The starting design is a 64-residue minibinder with three helices, modelled against a putative monodehydroascorbate reductase (NADH) from a flowering plant. The target sequence may represent just one domain of that protein.

Target: MEVQVDEEPVEKSRVVKVDSLEAWDLSVTEATNQGSPIVVHFTASWCMPSVAMNPFFEELASSYPDVQFLTVDVDEVQEVATRLDIKAMPTFLVMKEGAQVDKVVGANPEEIRKRIDGSVQSIRISLA

Starting design: SPELSDEERRRLQRMMLTYYQQEGYPMTADEVFDFFAGMSNREFMDFFRDYYRKHRDFVEDYLQ

Backbone model:
């Protein structure tokens, strides 16, 4: 990486790790102000199926440049997981303006992509 | 130990495969081996530390 302090190149990860409740609240507020949906990957470092989904989630984030992609470790940020009733790993959550739009439990890339695409398209239509 | 042998690493990987299959995850042995194959010993031990902390009773029972 030869570029410093400037706008990140397109090869940079678009997945933001949220490591505190304060960072979570800020991320939700920022996305709301931008009119952007949020997609969240709830993961745990002890859960191989969750961790194995990381490359898929990076690729998915690249496909939706106008959507904010977050990852939350449920053990690092327990209050967020509790607030959103996250009980199984992995869980993928779609949000708009702080409200849940969809919640998908499991590690099936095709199902997750289909659900996220449907949710994003639904949000875009409602804004028209 | 700070130097995990290939045999010890494979034993821990088989243990984790057993756990995920018992929990209903549709994991194959190849998928588990492929997931860990790219890890250094340090990376593997970091993962296993978190796994052990979460699943202490299972690990201790399996290794008895």
């Amino acid at each position: 990486m030869e570029v410093q302090v400037d706008e990140e190149p397109v090869e940079k990860s678009r997945v933001v790790k949220v490591d505190s409740l304060e960072a979570w609240d800020l991320s939700v507020t920022e996305a709301t102000n931008q009119g952007s949906p949020i997609v969240v990957h709830f993961t745990a470092s002890w859960c191989m199926p969750s961790v194995a989904m990381n490359p898929f989630f990076e690729e998915l984030a690249s496909s939706y440049p106008d959507v904010q992609f977050l990852t939350v470790d449920v053990d690092e940020v327990q209050e967020v997981a509790t607030r959103l009733d996250i009980k199984a790993m992995p869980t993928f959550l779609v949000m708009k303006e702080g409200a849940q739009v969809d919640k998908v439990v499991g590690a099936n890339p095709e199902e997750i992509r289909k659900r996220i695409d449907g949710s994003v398209q639904s949000i875009r239509i409602s804004l028209a | 130990s700070p130097e995990l042998s290939d045999e010890e690493r494979r034993r821990l990987q088989r243990m984790m495969l057993t756990y995920y299959q018992q929990e209903g995850y549709p994991m194959t042995a190849d998928e588990v081996f492929d997931f860990f194959a790219g890890m250094s010993n340090r990376e593997f031990m970091d993962f296993f530390r978190d796994y052990y902390r979460k699943h202490r009773d299972f690990v201790e029972d399996y290794l008895q």

The binder gathers around a short stretch of the target, from Ser45 to Ala52. The target's Met48 lies among the binder's Tyr20, Met27, Val32, Phe35, Phe36 and Phe47, while the target's Trp46 rests against the binder's Phe47, Lys54 and His55. The binder's Tyr20 and Tyr25 hydrogen-bond to the target backbone, and its Asp50 to the target's Ser45. All structures and binding outcomes here are computed predictions, not measurements.

Each design below is made from the best one so far, the incumbent, and compared with it.

## Design 1: Y25K

The binder's loop residue Tyr25 lies against the target's Pro49 and hydrogen-bonds to the backbone of its Met89. Y25K is likely a large setback. The variant has no reliable modelled placement, so its contacts cannot be read. A flexible, charged lysine probably makes a poor replacement for a ring resting on proline.

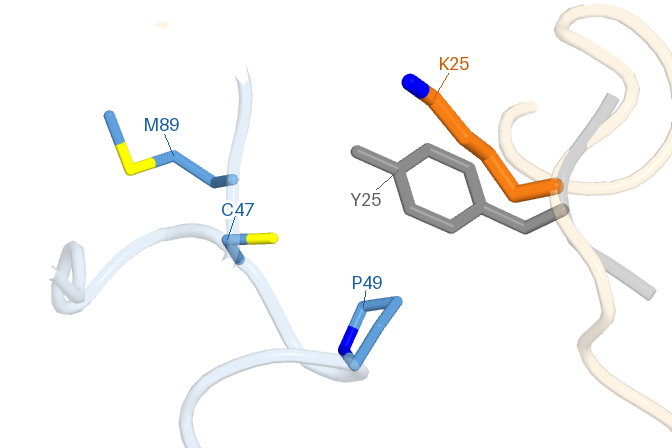
Y25K, laid onto the earlier pose, with the old side chain in gray, the new one in orange and the target's Cys47, Pro49 and Met89 in blue. Here and below, any dashes link polar atoms that lie close in one sampled model; only those that persist from model to model count as bonds in the text.

## Design 2: F36V

Phe36, on the binder's second helix, touches the target's Met48. The F36V form is predicted to grip the target about as tightly, and the starting design stays. Val36 has no lasting target contact, and the binder's hydrogen bonds to the target's Trp46 and Met89 disappear. The binder's Met16 now reaches the target's Met48, which may compensate.

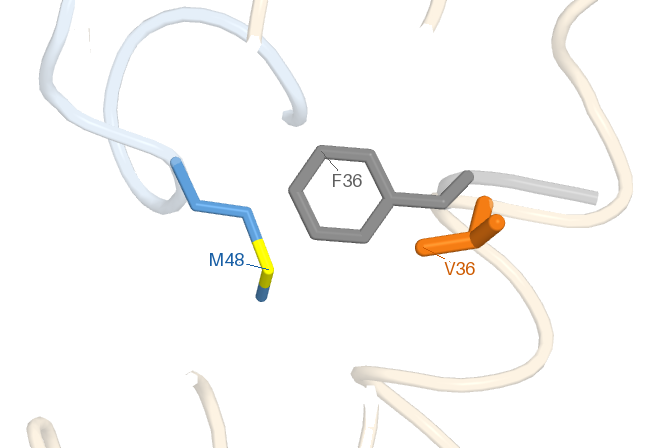
F36V beside the target's Met48.

## Design 3: M27V

Met27 sits in the loop between the binder's first two helices, against the target's Met48 and Pro49. Once M27V is in the sequence, predicted affinity is much higher, and this design becomes the incumbent.

Val27 only grazes those residues, but contacts appear elsewhere. The binder's Tyr25 meets the target's Cys47, its Tyr51 meets the target's Trp46, and its Lys54 forms a salt bridge with the target's Asp75. A short, branched side chain may steady the loop and let the surrounding residues settle closer.

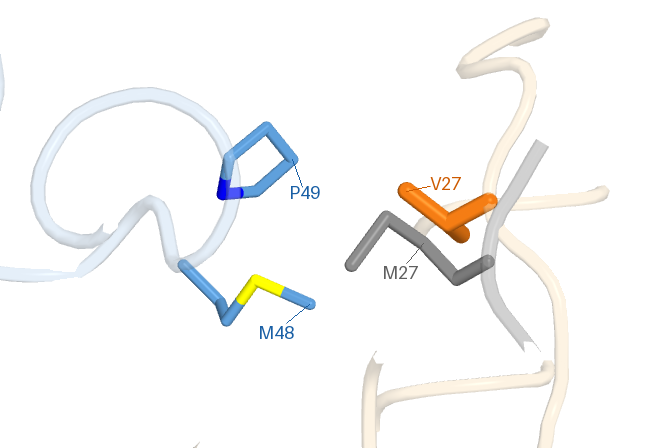
M27V beside the target's Met48 and Pro49.

## Design 4: S1D and K54R

Ser1, at the binder's tip, has no regular partner on the target. Lys54, on the third helix, lies against the target's Trp46 and pairs with its Asp75. When S1D and K54R are introduced, the modelled complex is much weaker.

Asp1 remains free and Arg54 keeps both interactions, though the binder's Asp50 loses its packing against the target's Ser45. These contacts hardly explain so large a drop, and neither substitution can be blamed alone.

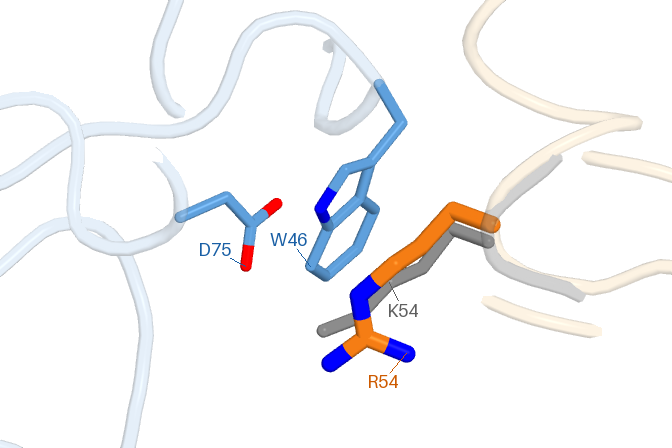
K54R with the target's Trp46 and Asp75.

## Design 5: Y19F and Y51F

Tyr19, on the binder's first helix, brushes the target's Trp46, and Tyr51, on the third, sits against it. Y19F and Y51F together leave the design a stronger predicted binder, and both join M27V in the incumbent.

The phenylalanines make much the same contacts as the tyrosines did. Shedding hydroxyl groups may suit the nonpolar surroundings of the tryptophan, although either substitution or both could be responsible.

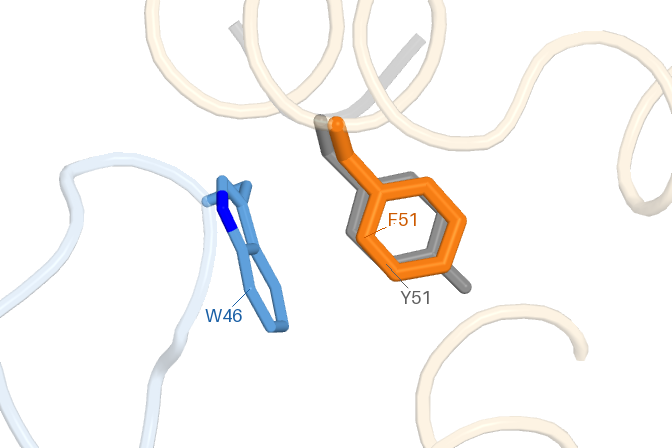
Y51F next to the target's Trp46.

## Design 6: F35V

Phe35, on the binder's second helix, spans the target's Met48, Val51 and Ala52. F35V is likely a major step backward. Val35 still meets Met48 and Ala52 but misses Val51, and the binder's Val27 slips off the target's Met48. Valine seems too small to cover this hydrophobic face of the target helix.

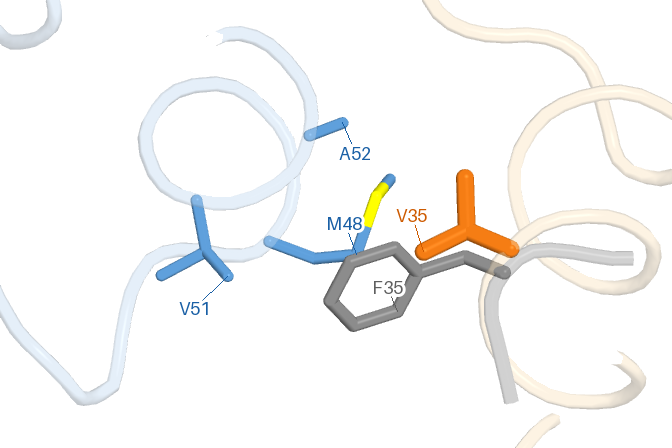
F35V with the target's Met48, Val51 and Ala52.

## Design 7: F36Y

This substitution adds a hydroxyl to the binder's Phe36, which leans on the target's Met48. The F36Y form is expected to hold the target far less tightly.

Tyr36 keeps that contact, and the binder's Phe47 even gains one with the target's Val51, so the contacts offer no clear cause. Since valine was tolerated here in the starting design, the trouble may be the hydroxyl's added length or the cost of burying a polar group.

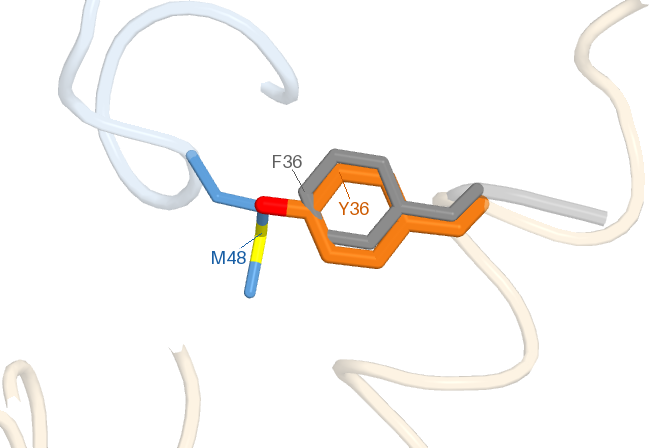
F36Y beside the target's Met48.

## Design 8: K54D

The binder's Lys54 touches the target's Trp46 and makes the salt bridge to its Asp75. With K54D in the sequence, computed affinity is much lower. Asp54 still touches Trp46 and adds a hydrogen bond to it, but places a negative charge close to Asp75. Trading attraction for repulsion probably outweighs the new bond.

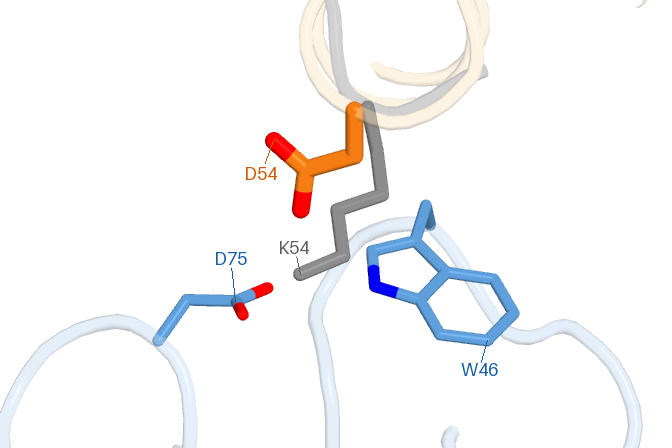
K54D with the target's Trp46 and Asp75.

## Design 9: V27M and F47V

In the incumbent, Val27 nestles against the target's Met48 and Pro49, while Phe47, on the binder's third helix, contacts the target's Trp46 and Met48. When V27M and F47V are introduced, the predicted complex is far weaker.

Met27 retains only Pro49, whereas Val47 keeps its partners and adds the target's Val51. The binder's Tyr25 leaves Pro49 for the target's Ala88 and Met89, and its Tyr20 loses both the hydrogen bond to Trp46 and its packing against Met48. The pair seems to shift the binder away from its central contacts.

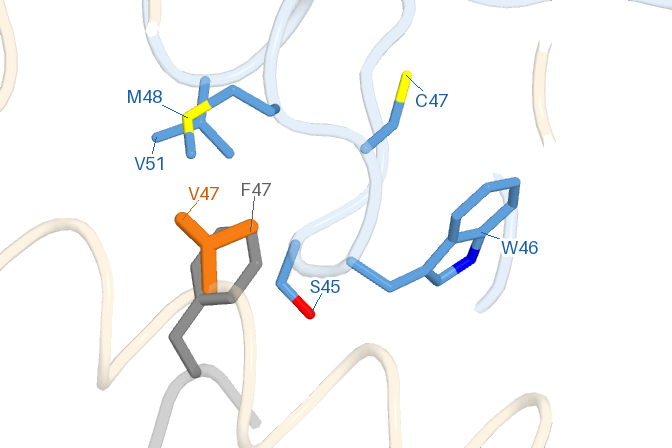
F47V among the target's Ser45, Trp46, Cys47, Met48 and Val51.

## Design 10: P2Y

Pro2, near the binder's N-terminus, makes no sustained contact with the target. P2Y is likely a wash, and the incumbent stays. Tyr2 finds no partner either, presumably because this end of the chain lies away from the interface.

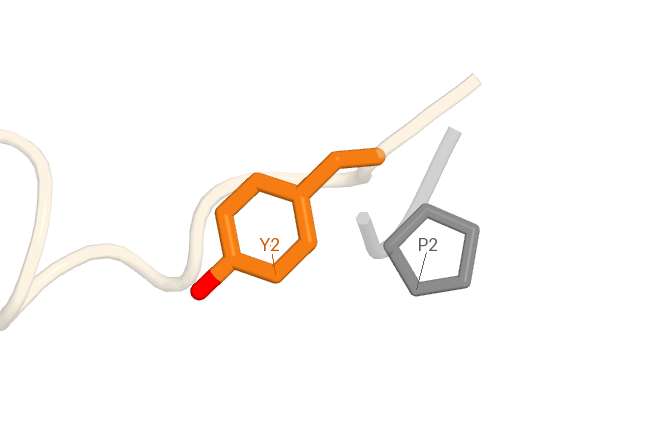
P2Y, with the old binder laid onto the new pose and no target residue near enough to draw.

## Design 11: V32M and F51Y

Val32, on the binder's second helix, touches the target's Met48, and the binder's Phe51 lies against the target's Trp46. The form carrying V32M and F51Y is predicted to grip less tightly.

Met32 still reaches Met48, but Tyr51 only skims Trp46. Looser packing on the tryptophan or crowding by the longer methionine could explain the loss, and this design cannot separate them.

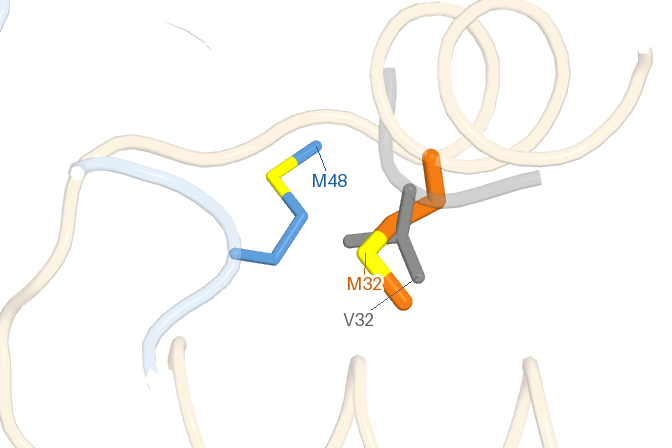
V32M next to the target's Met48.

## Design 12: V27M

Here the only residue changed is the binder's Val27, which rests on the target's Met48 and Pro49. Once V27M is in place, expected affinity is much lower.

Met27 touches the same residues, but the binder's Tyr25 gives up the target's Cys47 and picks up its Met89. Valine has now beaten methionine in two backgrounds, each time with Tyr25 against Cys47. This suggests that position 27 acts through the way it seats the loop.

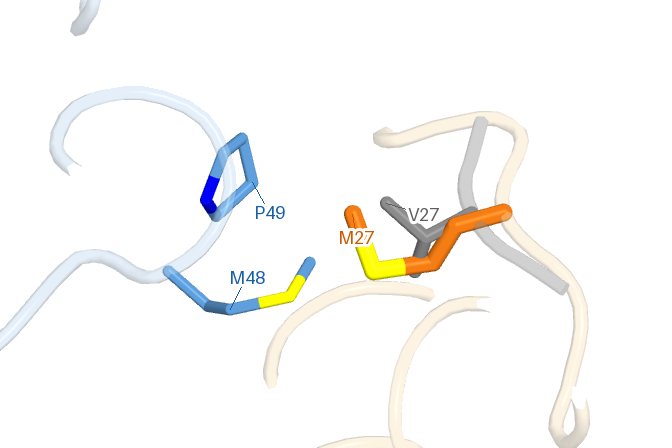
V27M beside the target's Met48 and Pro49.

## Design 13: F47Y

The binder's Phe47 lies against both Trp46 and Met48 of the target. When F47Y is introduced, the computed complex is much weaker.

Tyr47 keeps that packing, reaches the target's Ser45 and hydrogen-bonds to the backbone of Trp46 and Met48, so the contacts do not account for the result. Perhaps removing water from the hydroxyl costs more than the bonds return, especially where the binder's Tyr20 already engages the backbone.

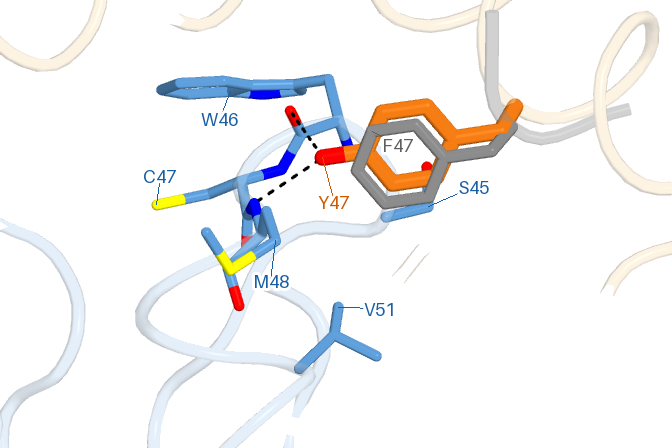
F47Y among the target's Ser45, Trp46, Cys47, Met48 and Val51.

## Design 14: V27E and E31I

The binder's Val27 contacts the target's Met48 and Pro49, and its Glu31, on the second helix, just brushes Met48. V27E and E31I leave the design a far weaker predicted binder. No dependable binding arrangement emerges to inspect. A charge at position 27 would plausibly be unwelcome against these nonpolar residues, though Ile31 may contribute.

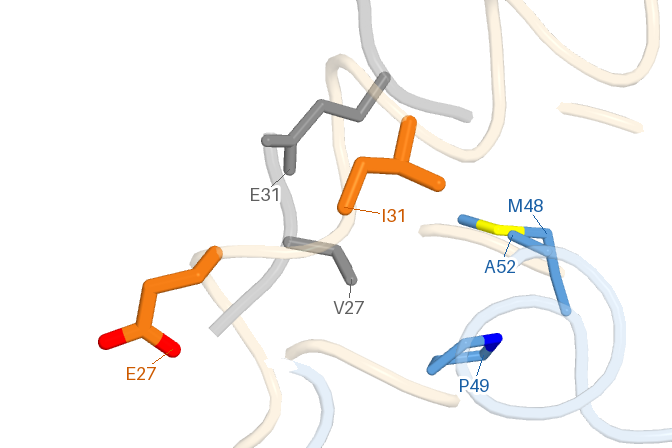
E31I and V27E, laid onto the earlier pose, with the target's Met48, Pro49 and Ala52.

## Design 15: F19G and V32A

The binder's Phe19 lightly touches the target's Trp46, and its Val32 abuts the target's Met48. Combining F19G and V32A is likely a severe setback.

Gly19 loses steady contact, Ala32 scarcely reaches Met48, and the binder's Phe51 comes away from Trp46. Both substitutions remove hydrophobic bulk, and glycine tends to destabilize helices, so packing and fold may both suffer.

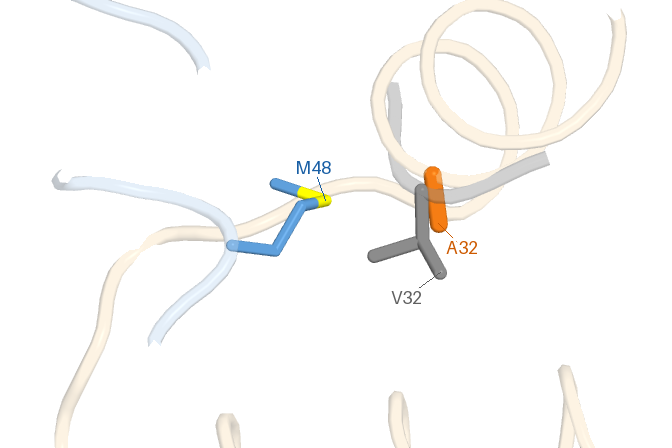
V32A next to the target's Met48.

## Design 16: E31L and K54M

The binder's Glu31 sits at the fringe of the target's Met48, while its Lys54 lies along the target's Trp46 and pairs with Asp75. The form with E31L and K54M grips the target less tightly in the prediction.

Leu31 has no persistent contact. Met54 touches both Trp46 and Asp75 but cannot form a salt bridge. That missing attraction is a reasonable explanation, although the effect of E31L is not separated from it.

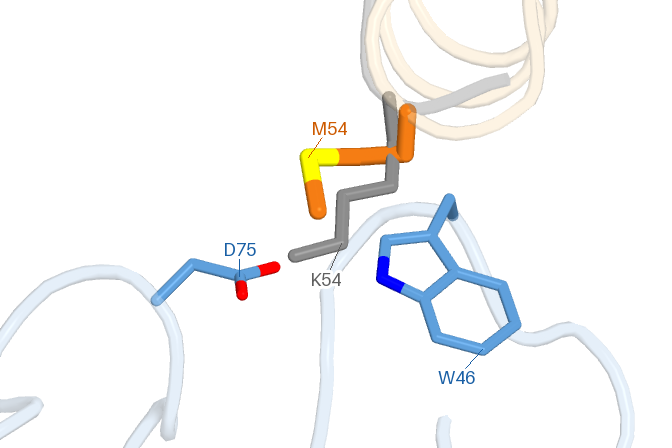
K54M with the target's Trp46 and Asp75.

## Design 17: Y25V and F47Q

The binder's Tyr25 covers the target's Cys47 and Pro49, and its Phe47 meets the target's Trp46 and Met48. With Y25V and F47Q in the sequence, predicted affinity is far lower.

Val25 keeps only Pro49, and Gln47 only Met48. The binder's Pro26 reaches the target's Gly106, but its Val27 and Val32 leave Met48 and its Phe35 leaves the target's Val51. Removing both rings appears to loosen packing well beyond the substituted sites.

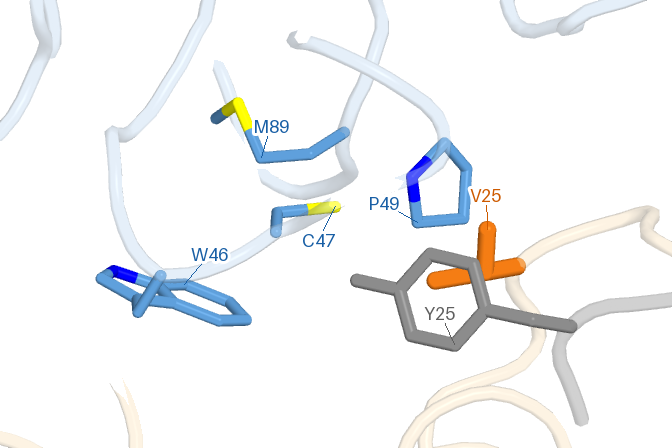
Y25V with the target's Trp46, Cys47, Pro49 and Met89.

## What this target wants

The best design overall is design 5, which carries Y19F, M27V and Y51F and is predicted to bind far better than the start.

Final design: SPELSDEERRRLQRMMLTFYQQEGYPVTADEVFDFFAGMSNREFMDFFRDFYRKHRDFVEDYLQ

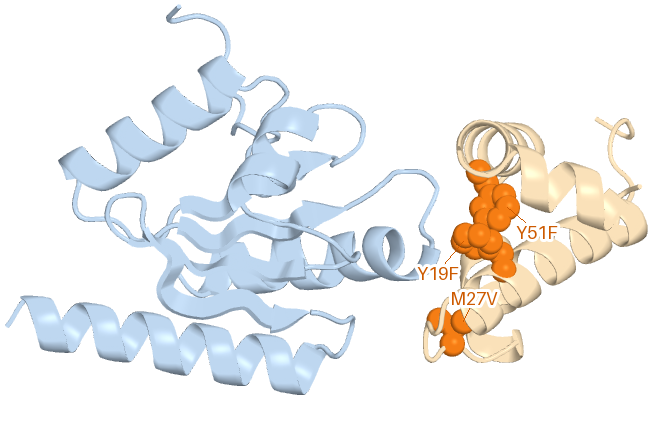
The final complex, with the target in pale blue, the binder in pale orange and the side chains changed by Y19F, M27V and Y51F as orange spheres.

The predictions favor a closely fitted hydrophobic pocket for the target's Met48, lined by the binder's Tyr20, Val27, Val32, Phe35, Phe36 and Phe47. Position 27 does better with compact valine than with methionine, while position 35 prefers a ring that reaches the target's Val51. The best design also keeps Tyr25 over the target's Cys47 and Pro49, and places Phe47, Phe51, Lys54 and His55 around the target's Trp46.

The favored polar groups have specific partners: the binder's Tyr20 bonds to the target backbone, its Asp50 to the target's Ser45, and its Lys54 to the target's Asp75. On the binder, the predictions argue against a negative charge at position 54, lysine at 25, shrinking Phe35, and adding a hydroxyl to Phe36 or Phe47, even when that hydroxyl brings new hydrogen bonds.